User: The target is a WYL domain-containing protein.

Target sequence: MAPIIQALKHAIDNRHLLQLKYHGGFRLVEPQVLGVFDGRHQLLSYQLAGFSESGDVPGWRRFDLSDASDLTVLPVTFDGPRPTRFDEPVGWDEVLAVVH

Starting minibinder sequence: QEEEEESEDEEEEFYRLRQEFENLAEELEELKEKGILSEEDADGLEELIKIFAGNPELSPEDIKGPIEFLKKEIKRRIAAQ

Model: All the structures and outcomes that follow are computed predictions rather than measurements, so real binding may differ.

User: What happens with I51M, in the binder's second helix?

Model: The variant ranks about the same, so the starting sequence remains the working design. I51 rests against the target's L74 and P75. Methionine keeps both and also reaches the target's T72, while binder L45 picks up target V76. A longer, flexible hydrophobic side chain seems to fit here, but its extra reach brings no advantage.

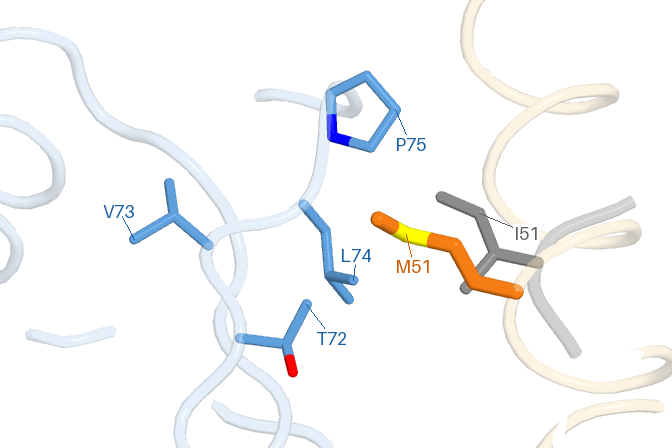
I51M beside target T72, V73, L74 and P75, with the old side chain in gray, the new one in orange and target residues in blue. Each close-up shows one of several predicted models, with close polar atoms joined by dashes; the text follows the consensus of the predictions, so the two can differ.

User: What about F69W, in the third helix?

Model: This edit is strongly favored by the calculation and enters the working design. F69 lies on a patch of target leucines, L17, L28 and L48, and tryptophan meets the same residues. Elsewhere, binder L45 gains contact with target V76. Since the partners at position 69 are unchanged, the likely explanation is that the broader indole ring covers this hydrophobic patch more fully.

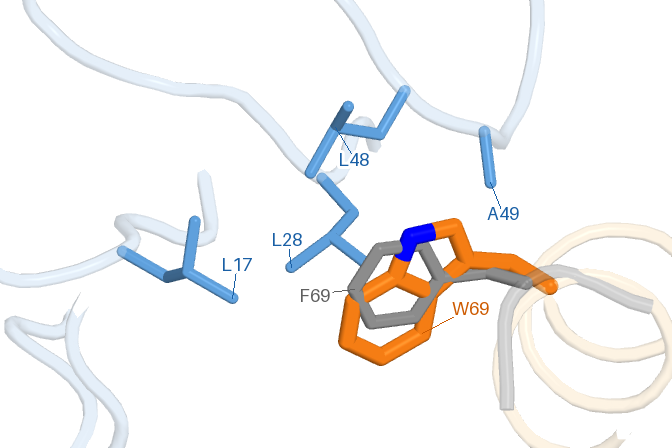
F69W with target L17, L28, L48 and A49.

User: How does L48I, in the binder's second helix, fare?

Model: It ranks far worse, and leucine stays. Both side chains touch the target's L74 and V76, although binder E57 loses its contact with target F26 in the variant. These contacts hardly explain so large a drop. Isoleucine branches closer to the backbone, which may suit the helix or the available space less well, even though it is similarly hydrophobic.

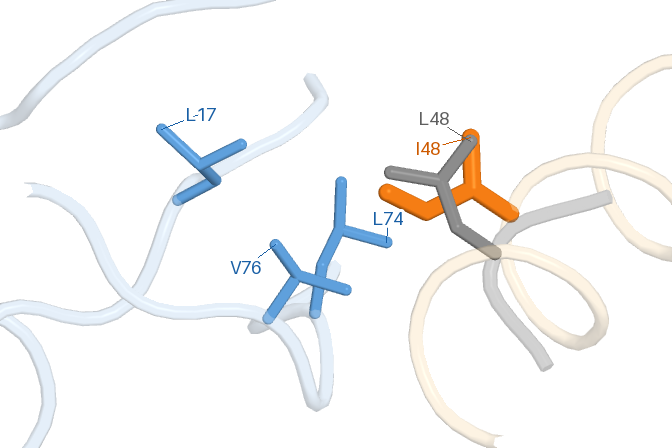
The binder's L48I edit with target L17, L74 and V76.

User: And R76G, in the third helix?

Model: The calculation strongly disfavors it, so R76 is kept. The arginine forms a salt bridge with the target's D79, whereas glycine has no lasting contact with the target. Losing that charge pair is a plausible cause, and glycine's flexibility may also loosen the helix.

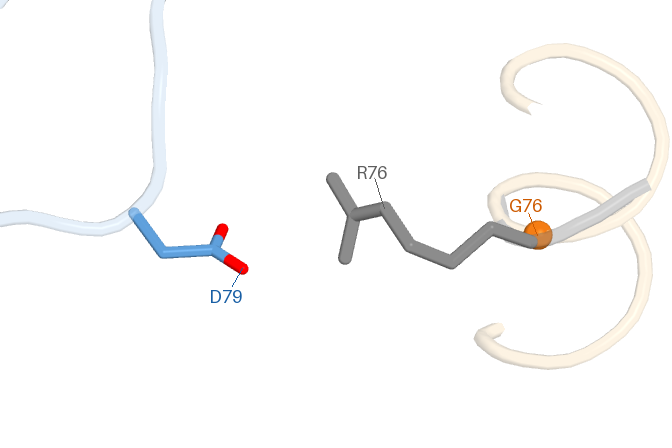
R76G with target D79.

User: What comes of making Q1S and G44A together?

Model: The pair ranks better, and both edits are carried forward. Position 1, at the binder's N-terminus, has no stable target contact as either residue. In the second helix, G44 only grazes the target's P75 and V76, while alanine settles against V76. Binder F52 meanwhile loses contact with target Q19. Alanine may help by adding a small nonpolar surface and steadying the helix, but neither edit is tested alone, so the credit belongs to the pair.

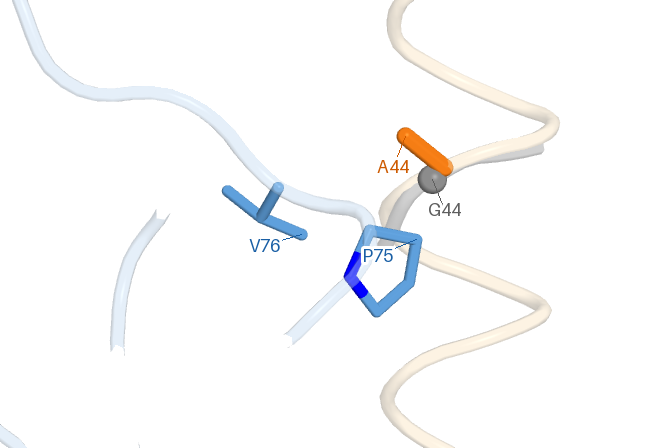
G44A with target P75 and V76.

User: What does D62V do in the third helix?

Model: It ranks far worse and is not adopted. D62 lies against the target's F26, but with valine the binder cannot be placed on the target with any confidence, so there are no new contacts to interpret. A hydrophobic residue might seem a natural neighbor for phenylalanine, yet the aspartate may be supplying a charge or a local geometry that valine cannot.

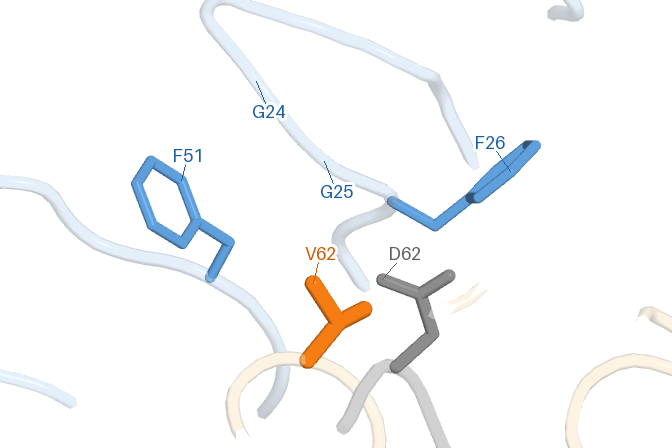
D62V with target G24, G25, F26 and F51.

User: How about E57V, in the loop between the second and third helices?

Model: This variant is heavily disfavored, and E57 remains. Glutamate only brushes the target's F26. Valine makes fuller contact with that ring, but binder A44 comes away from target V76. The added hydrophobic contact apparently fails to make up for what is lost, perhaps the glutamate's charge or the loop shape it allows.

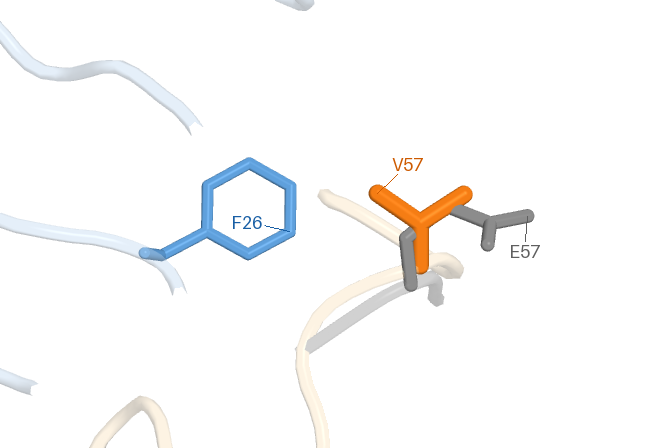
E57V with target F26.

User: What is the result of A44D?

Model: The ranking is much worse, so alanine is retained. A44 sits against the target's V76, which aspartate scarcely reaches. Binder L45 also loses V76, and binder R77 loses its hydrogen bond to the backbone of target T77. A charged group is costly to bury beside valine, and it may push this part of the binder away.

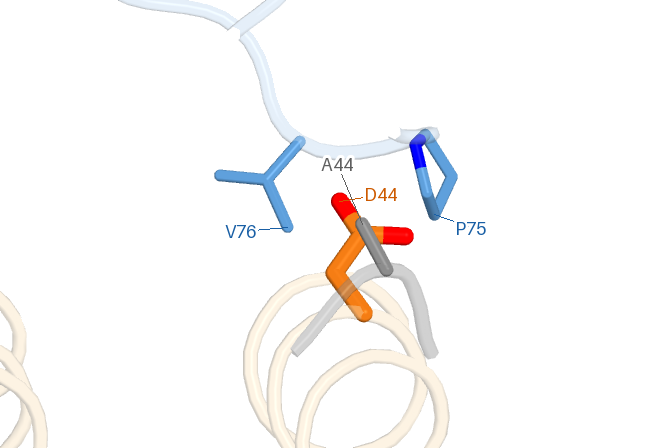
A44D with target P75 and V76.

User: Where does D62N rank?

Model: Far worse than the working design, which keeps D62. Asparagine makes only glancing contact with target F26, where aspartate rests against it. Binder F52 gains target L28, and binder E57 gains contact and a salt bridge with target K21. However, binder A44 and L45 lose target V76, and binder P66 loses target A49. Since both valine and the similarly sized asparagine fare badly, the negative charge itself may matter here.

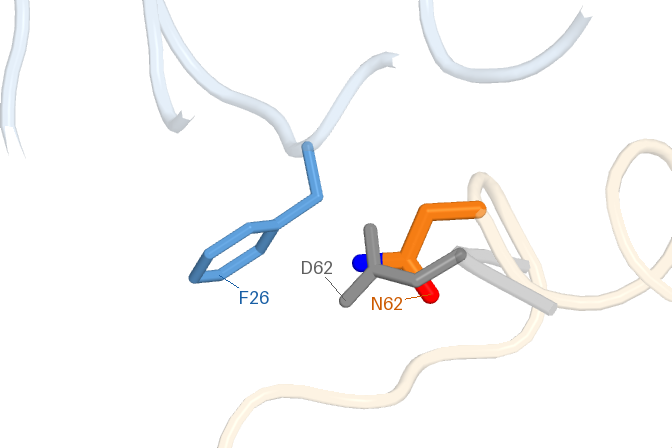
D62N with target F26.

User: What about L58R, in the loop before the third helix?

Model: It is disfavored by the calculation, and L58 stays. Leucine leans on the target's F26. Arginine keeps that contact and adds a hydrogen bond to target Q19, while binder F52 gains target L28 and binder A44 loses target V76. The new hydrogen bond may not repay the cost of putting a long, charged side chain where a compact hydrophobic one fits.

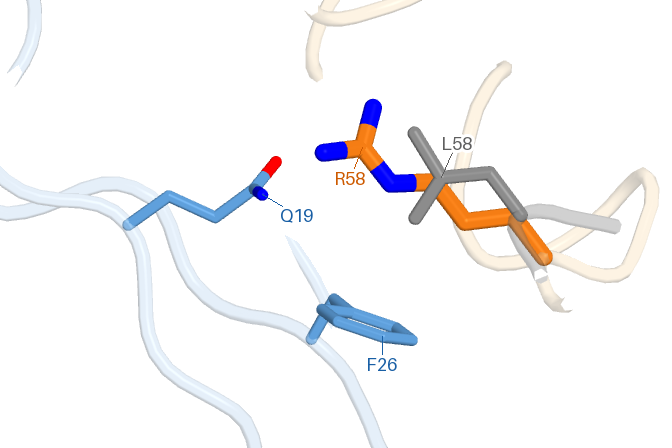
L58R with target Q19 and F26.

User: How do E47L and P66A do as a pair?

Model: They rank much worse, and neither is kept. In the second helix, leucine touches target P75 just as E47 does. In the third, P66 sits against target A49, which alanine only skims. Binder A44 and L45 both lose target V76, although binder F52 gains target L28 and binder E57 pairs with target K21. Looser packing at A49 and V76 could explain the drop, but the effects of the two edits cannot be separated.

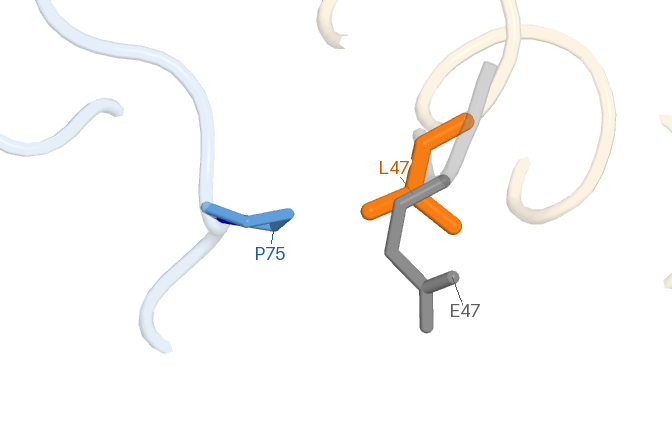
E47L with target P75.

User: And the loop edits N55T and E57R together?

Model: The calculation strongly disfavors this variant, leaving the working design as it is. N55 lightly touches target Q19, while threonine hydrogen-bonds to it and meets target F26. Arginine gives up E57's faint contact with F26 and finds no steady partner. Binder F52 gains target Q19 and L28. Reversing the charge near the target's K21 may outweigh these gains. That would agree with E57V, which also removes the acid, though N55T could contribute too.

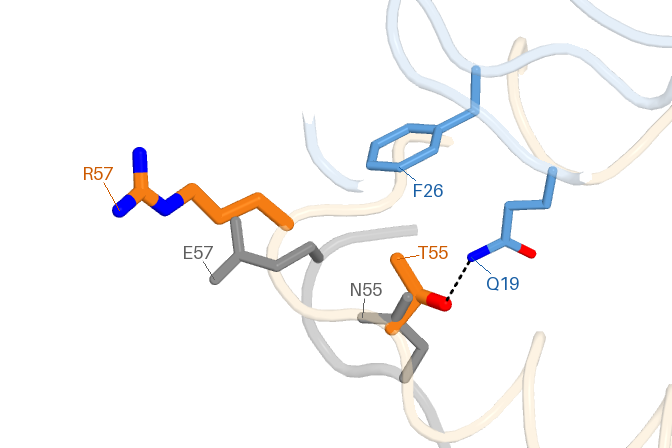
N55T and E57R with target Q19 and F26.

User: What happens with L48Q in the binder?

Model: It ranks far worse, so leucine again stays. Glutamine keeps the contacts with target L74 and V76, adds P75 and hydrogen-bonds to the V76 backbone. Binder F52 gains target Q19 and L74, while binder P66 loses target A49. Burying a polar amide among nonpolar groups probably costs more than the hydrogen bond returns. Taken with L48I, this suggests that the site needs both leucine's shape and its hydrophobicity.

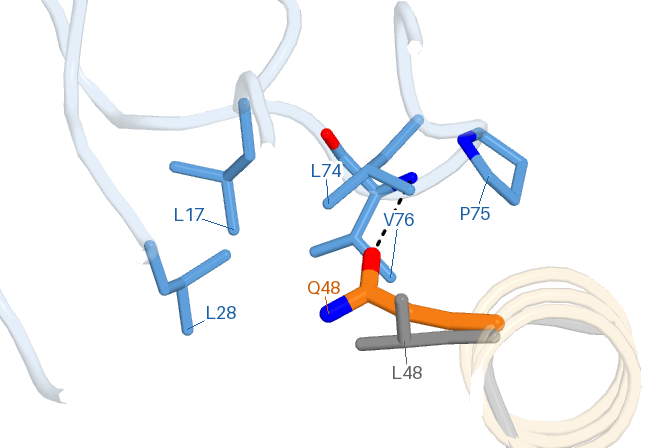
The binder's L48Q edit with target L17, L28, L74, P75 and V76.

User: How does P66Y fare?

Model: This variant ranks better and becomes the working design. Where proline touches only the target's A49, tyrosine spreads across Q19, L28, A49 and G50 and forms a hydrogen bond with Q19. Binder F52 gains target L28, binder N55 gains target F26, and binder E57 forms a salt bridge with target K21. In exchange, binder A44 loses target V76 and binder D62 loses F26. Tyrosine seems suited to this mixed surface, offering a ring for the leucine and a polar group for the glutamine. Removing a proline may also relax the helix.

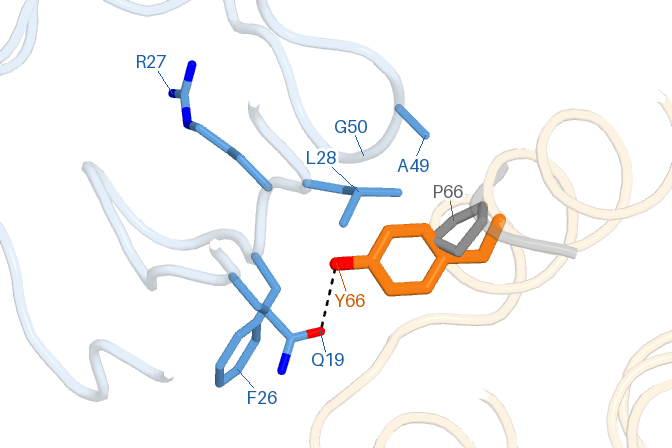
P66Y with target Q19, F26, R27, L28, A49 and G50.

User: What about R18Q with E40K?

Model: The ranking is essentially unchanged, and the edits are not carried forward. Position 18 in the first helix and position 40 in the second have no persistent target contact before or after. Their charges seem to matter little to the interface, at least when changed together.

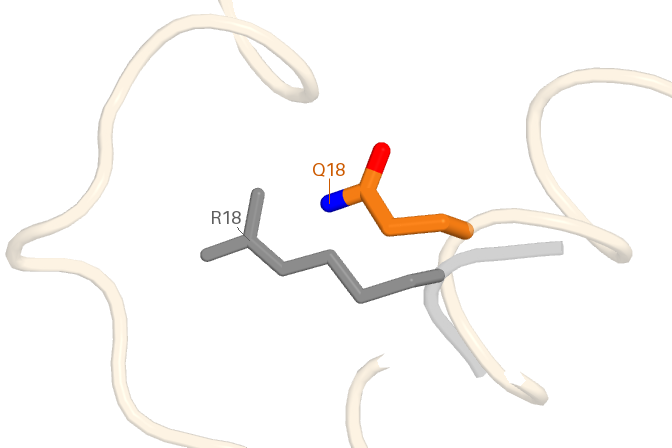
R18Q, with no target residue near enough to be drawn.

User: What does I63H do in the third helix?

Model: It ranks worse, so I63 is kept. Neither isoleucine nor histidine holds a contact with the target, so the interface does not explain the result. One possibility is that isoleucine supports the binder's own hydrophobic packing, which the more polar histidine would disturb.

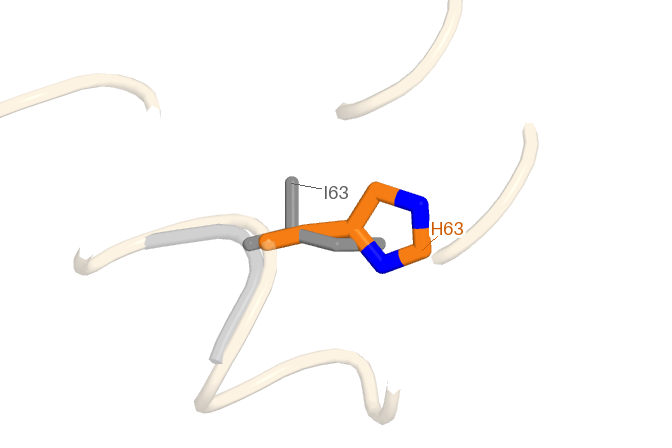
I63H, with no target residue close enough to show.

User: And F52Y, in the second helix?

Model: The edit is disfavored, and phenylalanine remains. F52 rests on target L28, whereas tyrosine meets target Q19 instead. Binder Y66 loses both its packing and its hydrogen bond with Q19, and binder I51 loses target P75, though binder A44 regains target V76. The added hydroxyl appears to draw the ring off the leucine and into competition with Y66.

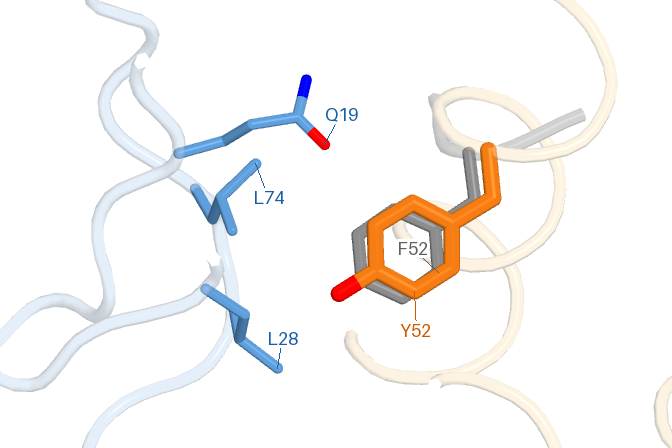
F52Y with target Q19, L28 and L74.

User: How does E68H, in the third helix, compare?

Model: It comes out about level with the working design, which keeps E68. Neither glutamate nor histidine engages the target in any steady way. Although it is next to binder W69 in sequence, the turn of the helix probably points this side chain away from the interface.

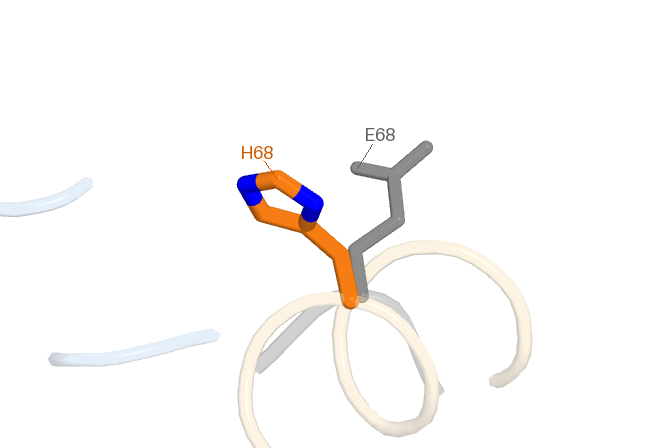
E68H, with no target residue within drawing range.

User: Which design ranks best overall?

Model: The one carrying Q1S, G44A, P66Y and F69W. It ranks far better than the starting design, and its interface is predicted with confidence.

Final sequence: SEEEEESEDEEEEFYRLRQEFENLAEELEELKEKGILSEEDADALEELIKIFAGNPELSPEDIKGYIEWLKKEIKRRIAAQ

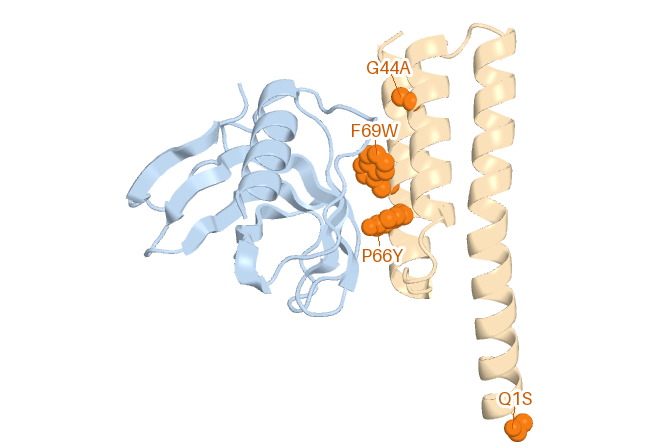
The whole final complex, with the target in pale blue, the binder in pale orange and the side chains that differ from the start as orange spheres.

User: What does this target want from a binder?

Model: The predictions favor large aromatic residues on the binder's third helix: tryptophan at 69 over the target's L17, L28 and L48, and tyrosine at 66, which shares L28 and hydrogen-bonds to target Q19. On the second helix, they favor leucine at 48 against the target's L74 to V76 stretch and phenylalanine at 52 on target L28. Position 51 accepts isoleucine or methionine. Alanine suits position 44, though its benefit is seen only alongside Q1S.

Around this core, the preferred design places binder L58 on target F26, pairs binder E57 with target K21 and binder R76 with target D79, and has binder R77 hydrogen-bonding to the backbone of target T77. The calculation also prefers keeping the binder's D62 and I63, although neither has a steady target contact in the final model.

The predictions argue against an acid at binder position 44, a polar or beta-branched replacement at 48, an added hydroxyl at 52 and arginine at 58, and against removing the charges at 57, 62 or 76. An extra contact or hydrogen bond is not enough by itself, and the favored designs are those that extend the hydrophobic packing while keeping these charged residues in place.